Changing a minibinder against a stress responsive alpha-beta barrel protein

The binder covered a largely helical surface of its target, a stress responsive alpha-beta barrel domain-containing protein from Sphingomonadaceae. Aromatic and aliphatic side chains lay in the middle of this patch, with acidic residues around its rim. All structures and binding outcomes described here came from computer prediction, not from measurement.

Target sequence: MTTTPLQAAHTAVACWKLNEDNTEAHAAELSGAIEAQIDIPGVVAVEHGPRIAAVDWEGPDKDFDYAMIVRFADLQSVRAYPSHPLHQQLIGTIFYVGDGEVRWYWLDC

Starting sequence of the 89-residue binder: MSMSIEELLEMLEKAAKEALEESEEEGEEEKREAYYSLYYLTKYMRDKIKETGEVEKYRKALKRKLKRYLKGPFRKLASEALKILEEEE

Folding the sequences together gives this model.
Amino acid sequence: MTTTPLQAAHTAVACWKLNEDNTEAHAAELSGAIEAQIDIPGVVAVEHGPRIAAVDWEGPDKDFDYAMIVRFADLQSVRAYPSHPLHQQLIGTIFYVGDGEVRWYWLDC
Amino acid sequence: MSMSIEELLEMLEKAAKEALEESEEEGEEEKREAYYSLYYLTKYMRDKIKETGEVEKYRKALKRKLKRYLKGPFRKLASEALKILEEEE
């Protein structure tokens, strides 16, 4: 079964801030590194995008600029993810184009 | 002192990696953030210089990024690295 998100058993959400002086080349490099996560064994979906600026009312966390969502087929894939070279390359890219910590949220869904 | 940007990045990466490995014990979370970020940042820049040859681009970027490390566990190393980078301009 390769056709539905409901086959994914685990999800990672990561959020971070971007540098104020980022260029269009930096944005393209970041997008490419994020999308390359699909090539990691057990990654079944990757989505990403900027924070919605129009969400400006009290309540929602607004202390980030960009996020990605990575979905995994199984827990074994989750456990192998941090050491994969494509993941490590993405982390370096995020620290280069970004500012501050990356906040991670791991979900059973 | 005549140290190439690649030699400087290698020194920074090694220092951050060693600090990260030594800090696996509980209770050093803020220090671990500095170790983690410097390690992956410098590794990224080294890989990009090797891939693209854009040495001056990453010299300028490193100069800006090291300012974040002027407080915390890498304060002395970052200050020395910035001094080297400014003298080569």

The binder met this surface with its second helix, which carried positions 33 to 48 of the interface, and its third, which carried positions 57 to 68. Each step changed the best binder so far, called the parent sequence, and was judged against it.

Step 1 changed leucine 41 to phenylalanine, lysine 48 to alanine and lysine 57 to phenylalanine. Leu41 had packed against target Phe95 and Tyr96, Lys48 had formed a salt bridge with target Glu29, and Lys57 had grazed Tyr96. Predicted affinity decreased sharply. No reliable bound arrangement emerged, so crowding at position 41 and loss of the charge pair were only possible causes.

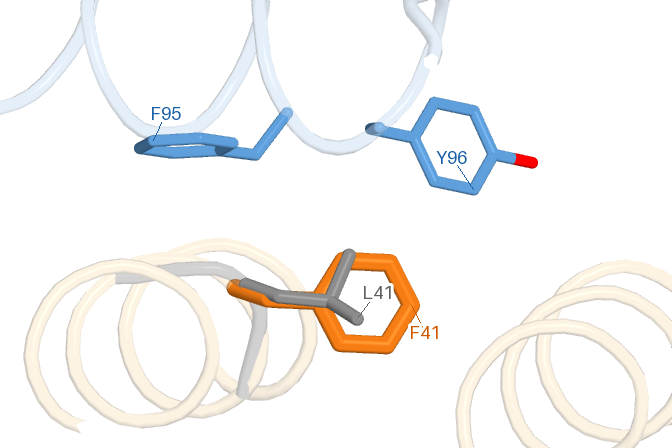
Leucine 41 to phenylalanine, overlaid on the parent pose near target Phe95 and Tyr96, with the old side chain gray, the new one orange and target residues blue. Dashes in these pictures mark polar contacts in a single prediction; the text goes by what most predictions agree on, which may be fewer bonds.

Step 2 changed glutamate 33 to proline, tyrosine 44 to phenylalanine and lysine 65 to arginine. Glu33 had sat against the like-charged target Glu101. Tyr44 had hydrogen bonded to target Glu29 and rested on Gly92, Thr93 and Tyr96, while Lys65 had bonded to the target backbone at Phe95, Tyr96 and Gly98. The set was predicted to be very harmful, and its placement was uncertain. Proline can disrupt a helix, and phenylalanine lacks tyrosine's bonding hydroxyl, so either may have contributed.

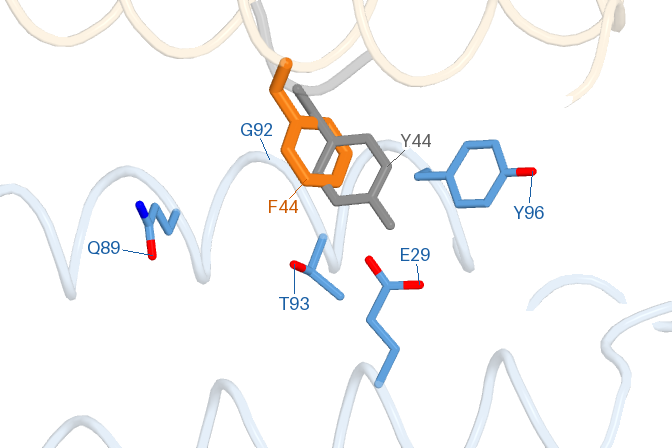
Tyrosine 44 to phenylalanine near target Glu29, Gly92, Thr93 and Tyr96.

Step 3 changed only leucine 41 to isoleucine, at the contact with target Phe95 and Tyr96. Predicted binding was greatly reduced, with no trustworthy pose. Since the two side chains are equally large and similarly hydrophobic, shape probably mattered: isoleucine branches closer to the backbone.

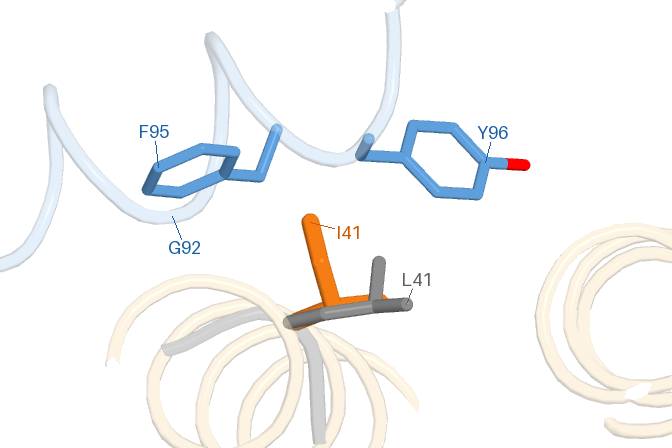
Leucine 41 to isoleucine near target Gly92, Phe95 and Tyr96.

Step 4 changed serine 37 to proline, tyrosine 40 to histidine and lysine 48 to leucine. Ser37 had touched target Phe95, Tyr40 had lain on target Gln88 and Ile91, and Lys48 had paired with Glu29. This variant was expected to be a much weaker binder and could not be placed confidently. A proline within the helix was one plausible cause, the missing salt bridge another.

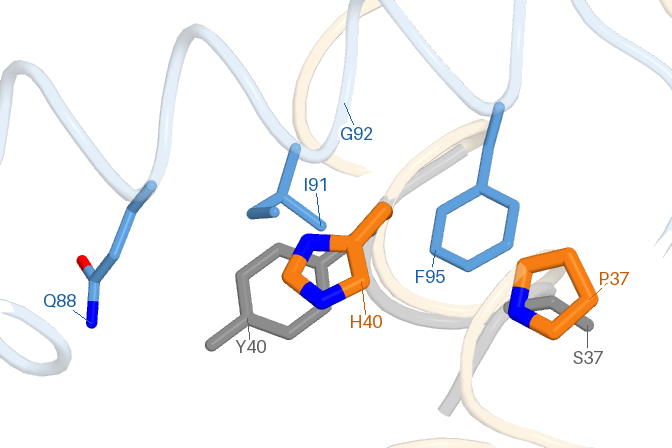
Tyrosine 40 to histidine and serine 37 to proline near target Gln88, Ile91 and Phe95.

Step 5 changed glutamate 33 to tyrosine, serine 37 to methionine and lysine 65 to glutamine. The old residues had met target Glu101, Phe95 and the backbone around Tyr96, respectively. The changes were predicted to diminish binding severely, leaving the pose unresolved. Shorter, uncharged glutamine may have been unable to reproduce the backbone bonds of Lys65.

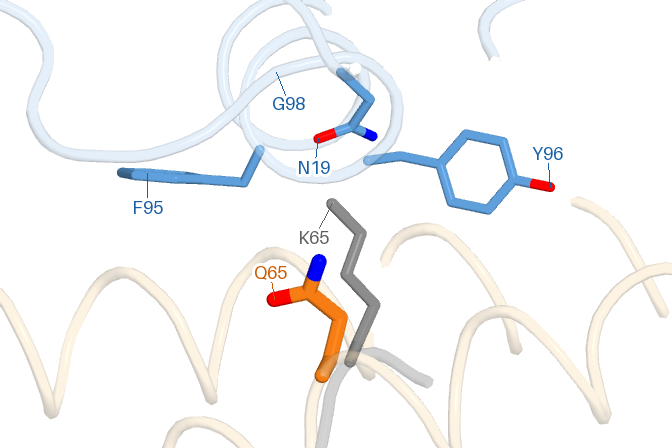
Lysine 65 to glutamine near target Asn19, Phe95, Tyr96 and Gly98.

Step 6 changed tyrosine 36 to histidine, leucine 41 to glutamate and tyrosine 44 to asparagine. Tyr36 had covered target Ile91 and Phe95, and the other two had flanked target Tyr96. Predicted affinity fell steeply, and no dependable complex was obtained. The changes likely removed too much nonpolar surface while bringing a negative charge to a hydrophobic patch.

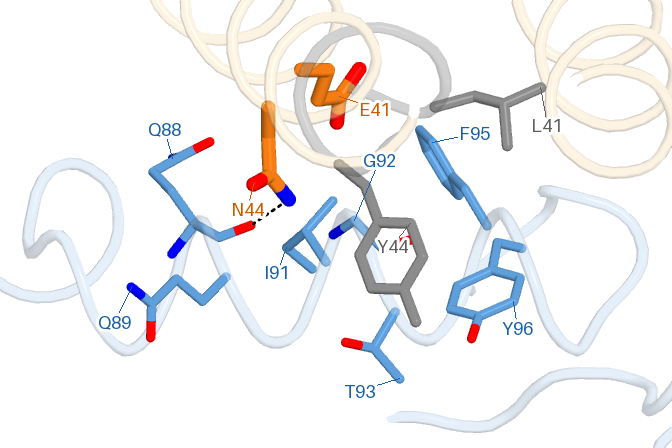
Tyrosine 44 to asparagine and leucine 41 to glutamate near target Gly92, Phe95 and Tyr96.

Step 7 changed tyrosine 40 to phenylalanine, alanine 61 to leucine and arginine 68 to glutamine. Tyr40 had contacted target Gln88 and Ile91, Ala61 had sat against target Tyr96, and Arg68 had formed a salt bridge with target Asp99. Together they were predicted to be highly harmful. The pose was unreliable, though leucine may have been too bulky for the space beside Tyr96.

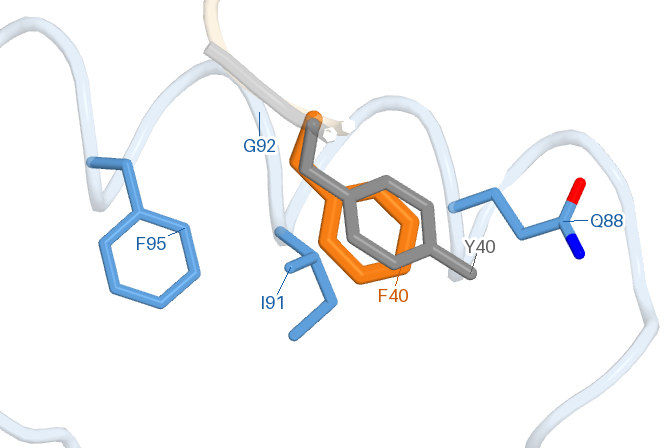
Tyrosine 40 to phenylalanine near target Gln88, Ile91 and Phe95.

Step 8 changed leucine 41 to glutamine, tyrosine 58 to leucine and arginine 68 to tyrosine. Leu41 and Tyr58 had both touched target Tyr96, and Arg68 had paired with Asp99. Predicted binding was essentially unchanged, and the parent sequence stayed. The binder shifted, letting Gln41 hydrogen bond to target Gln88 and the backbone of Gly92. Leu58 still touched Tyr96, but Tyr68 found no steady partner, and binder Tyr36 and Ser37 left Phe95. New contacts apparently offset the lost ones.

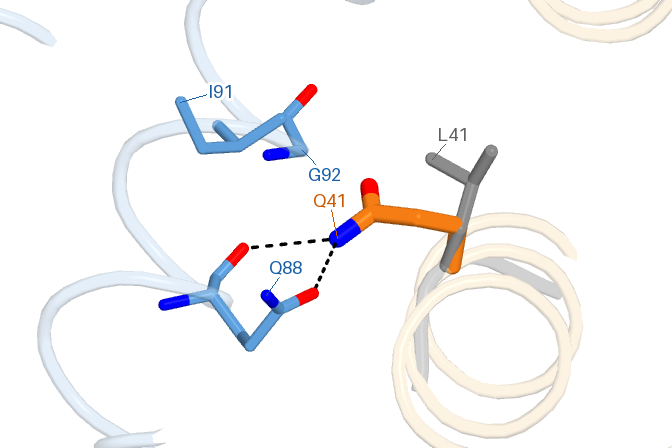
Leucine 41 to glutamine near target Gln88, Ile91 and Gly92, with the old binder overlaid on the new pose.

Step 9 changed arginine 64 to valine, where the arginine had only brushed target Asp21. Predicted affinity decreased. Val64 made no lasting contact, and binder Lys65 lost its bond to the Phe95 backbone, as did Arg68 its bridge to Asp99. A long, positive side chain seemed to help settle this helix against the acidic rim.

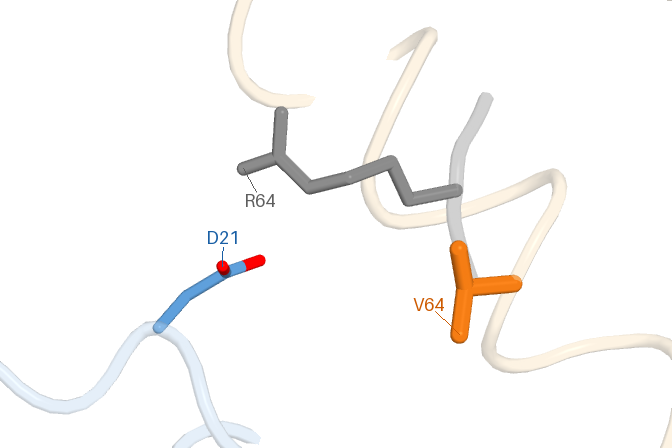
Arginine 64 to valine near target Asp21.

Step 10 changed arginine 64 to lysine, at the same faint contact with target Asp21. This was predicted to boost binding, and the variant became the parent sequence. Lys64 formed a salt bridge with Asp21, suggesting that lysine placed its charge better than arginine had.

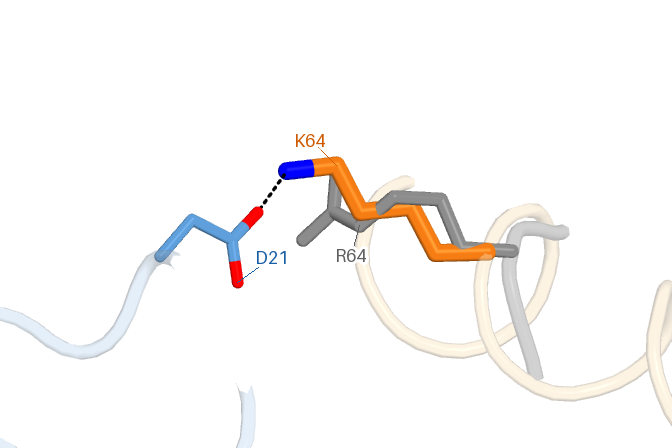
Arginine 64 to lysine near target Asp21.

Step 11 changed glutamate 33 to arginine, serine 37 to methionine and tyrosine 40 to leucine. Glu33 had faced target Glu101, Ser37 had touched Phe95, and Tyr40 had spanned target Gln88, Ile91 and Phe95. Predicted binding was strongly reduced. Met37 reached target Ile91, Phe95 and Gly100, but Arg33 had no stable partner and Leu40 missed Phe95. Binder Tyr36 also came away from Ile91 and Phe95, so weaker aromatic packing may have been responsible.

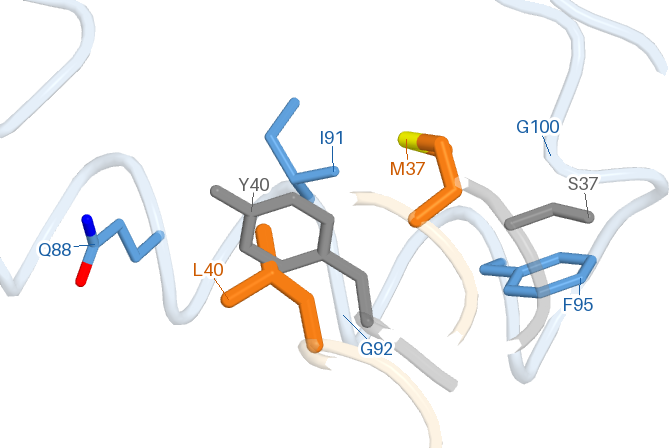
Tyrosine 40 to leucine and serine 37 to methionine near target Gln88, Ile91, Phe95 and Gly100.

Step 12 changed alanine 16 to glycine, serine 37 to methionine and arginine 68 to lysine. Ala16, in the first helix, had made no steady target contact, Ser37 had touched target Phe95, and Arg68 had bridged to Asp99. The result was expected to be a far weaker binder. Met37 kept the Phe95 contact, while Lys68 only skimmed target Asn19 and Asp99. Glycine may have destabilized the first helix, which the contacts would not show.

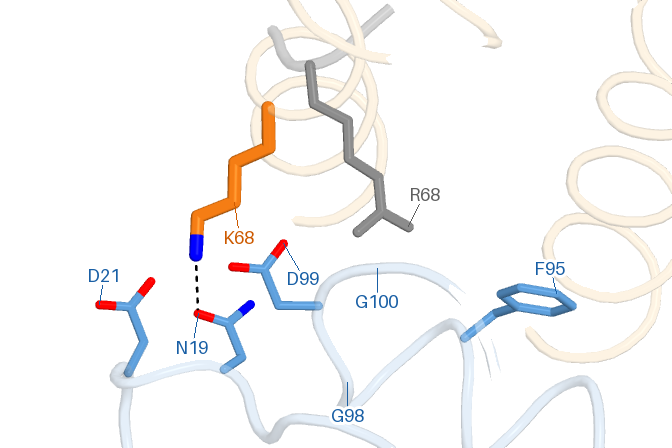
Arginine 68 to lysine near target Asn19, Asp21 and Asp99.

Step 13 changed alanine 15 to glutamate, glutamate 33 to arginine and serine 37 to methionine. Ala15 had no regular target contact, Glu33 had lain beside target Glu101, and Ser37 had met Phe95. The combination was predicted to be helpful and was carried forward. Glu15 stayed off the target, Met37 rested on Phe95, and Arg33 formed a salt bridge with Glu101, plausibly turning repulsion into attraction. Because step 11 had also contained Arg33 and Met37, its loss now pointed toward Leu40, although Glu15 differed too.

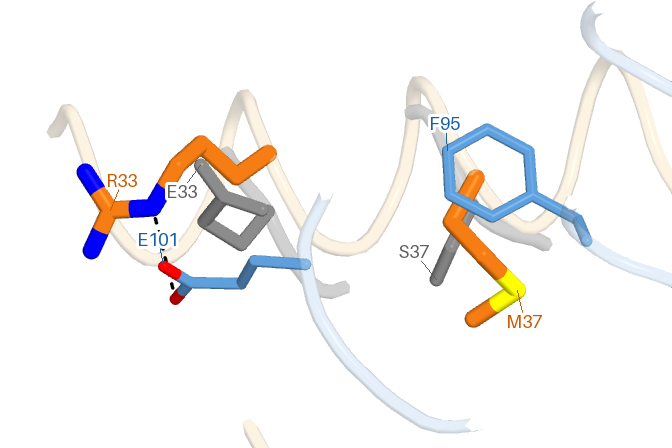
Glutamate 33 to arginine and serine 37 to methionine near target Phe95 and Glu101.

Step 14 changed methionine 37 to leucine, aspartate 47 to arginine and lysine 65 to alanine. Met37 had packed against target Phe95, and Asp47 had no steady partner. Lys65 had bonded to target Asn19 and the backbone of Phe95, Tyr96 and Gly98. Predicted affinity dropped greatly. Leu37 touched Phe95 and Gly100, but neither Arg47 nor Ala65 engaged the target, and the Arg68 bridge disappeared. Losing the lysine's hydrogen bonds was the likeliest explanation.

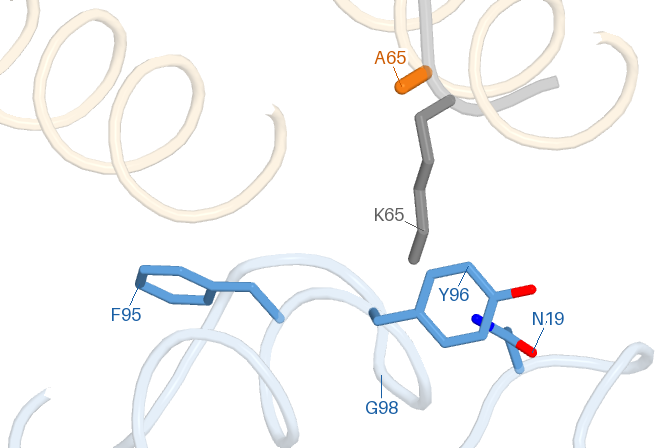
Lysine 65 to alanine near target Asn19, Phe95, Tyr96 and Gly98.

Step 15 changed methionine 1 to serine, lysine 57 to glutamate and arginine 68 to lysine. Met1 had no consistent target contact, Lys57 had grazed target Tyr96, and Arg68 had paired with Asp99. Predicted binding was improved, making this the new parent sequence. Glu57 hydrogen bonded to target His26 and Tyr96, and Met37 extended to Gly100. These gains may have outweighed the loss of the salt bridges from binder positions 33 and 68. The improvement also suggested that Lys68 alone did not explain step 12.

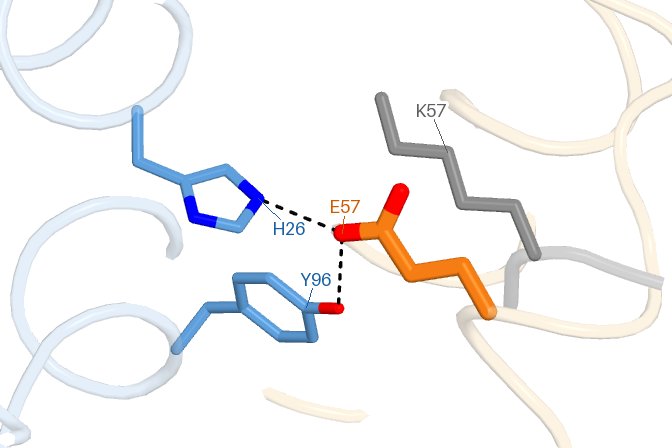
Lysine 57 to glutamate near target His26 and Tyr96.

Step 16 changed glutamate 57 to histidine, tyrosine 58 to leucine and lysine 68 to asparagine. Glu57 had bonded to target His26 and Tyr96, Tyr58 had leaned on Tyr96, and Lys68 had been free. This was predicted to diminish binding greatly. Leu58 still met Tyr96 and Asn68 remained free, but His57 made only glancing contact, which implicated the lost glutamate bonds.

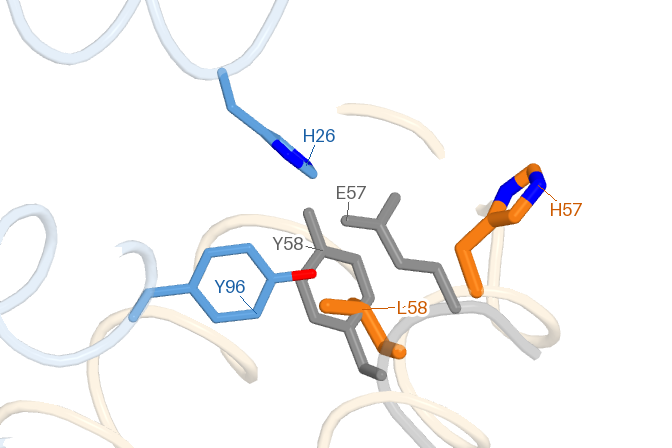
Glutamate 57 to histidine and tyrosine 58 to leucine near target His26 and Tyr96.

Step 17 changed leucine 41 to tyrosine, against target Phe95 and Tyr96. The change was predicted to be harmful. Tyr41 touched both rings, but binder Lys65 lost its packing and backbone bond at Tyr96. The larger side chain probably disturbed the neighboring fit.

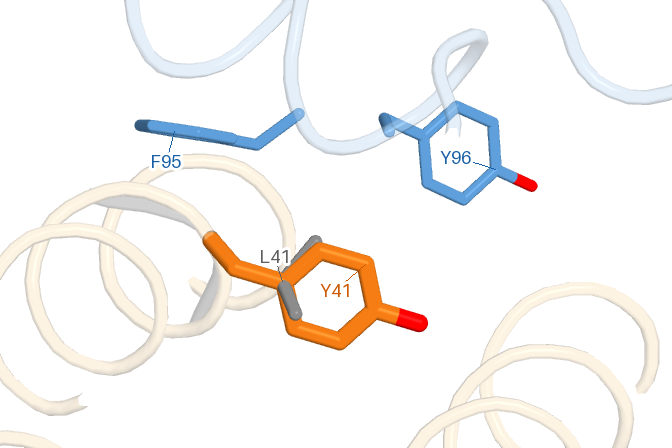
Leucine 41 to tyrosine near target Phe95 and Tyr96.

Step 18 changed methionine 37 to glutamine, glutamate 57 to serine and lysine 68 to methionine. Met37 had covered target Phe95 and Gly100, Glu57 had bonded to His26 and Tyr96, and Lys68 had no steady partner. A much weaker binder was expected. Gln37 kept only Phe95, Ser57 and Met68 hardly reached the target, and Lys65 lost its bond to the Tyr96 backbone. Serine was presumably too short to replace glutamate, though the changes were not separated.

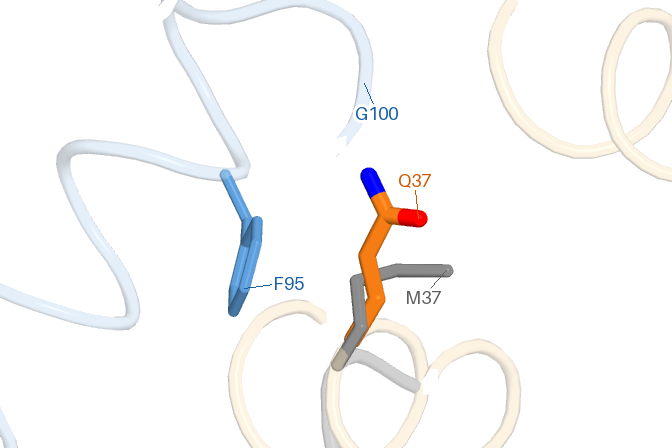
Methionine 37 to glutamine near target Phe95 and Gly100.

The best design came from step 15 and carried Ser1, Glu15, Arg33, Met37, Glu57, Lys64 and Lys68. It had a confidently modelled interface and was predicted to bind far better than the start.

Final sequence: SSMSIEELLEMLEKEAKEALEESEEEGEEEKRRAYYMLYYLTKYMRDKIKETGEVEEYRKALKKKLKKYLKGPFRKLASEALKILEEEE

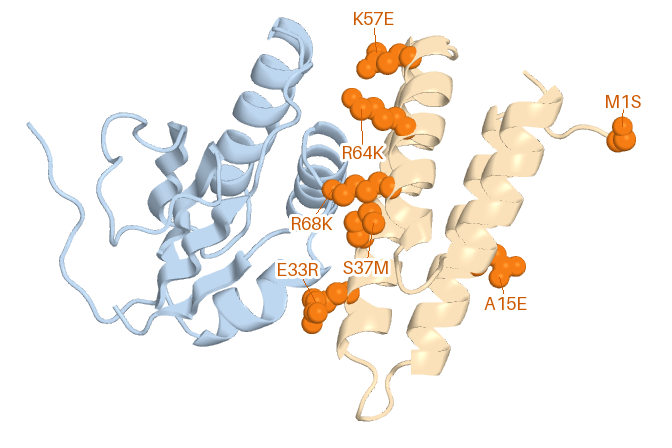
The final complex, with the target pale blue, the binder pale orange and side chains that differ from the start as orange spheres.

The predictions favored a binder that enclosed target Phe95 and Tyr96. Binder Tyr36, Met37 and Tyr40 covered Phe95, while Tyr44, Met45, Tyr58 and small Ala61 surrounded Tyr96. Leu41 touched both and was preferred to isoleucine or tyrosine; glutamine was tolerated only with other changes and a shifted pose.

Around that core, the predictions favored polar side chains that reached specific partners: Lys64 for target Asp21, Lys48 and Tyr44 for Glu29, Glu57 for His26 and Tyr96, and Lys65 for the backbone at Phe95, Tyr96 and Gly98. Of these, only Lys64 was tested alone. Salt bridges to target Asp99 and Glu101 appeared dispensable. The predictions argued against proline or glycine within helices, smaller side chains in place of Tyr40 or Tyr44, and replacement of Lys65 or Glu57, although that evidence came from combined changes.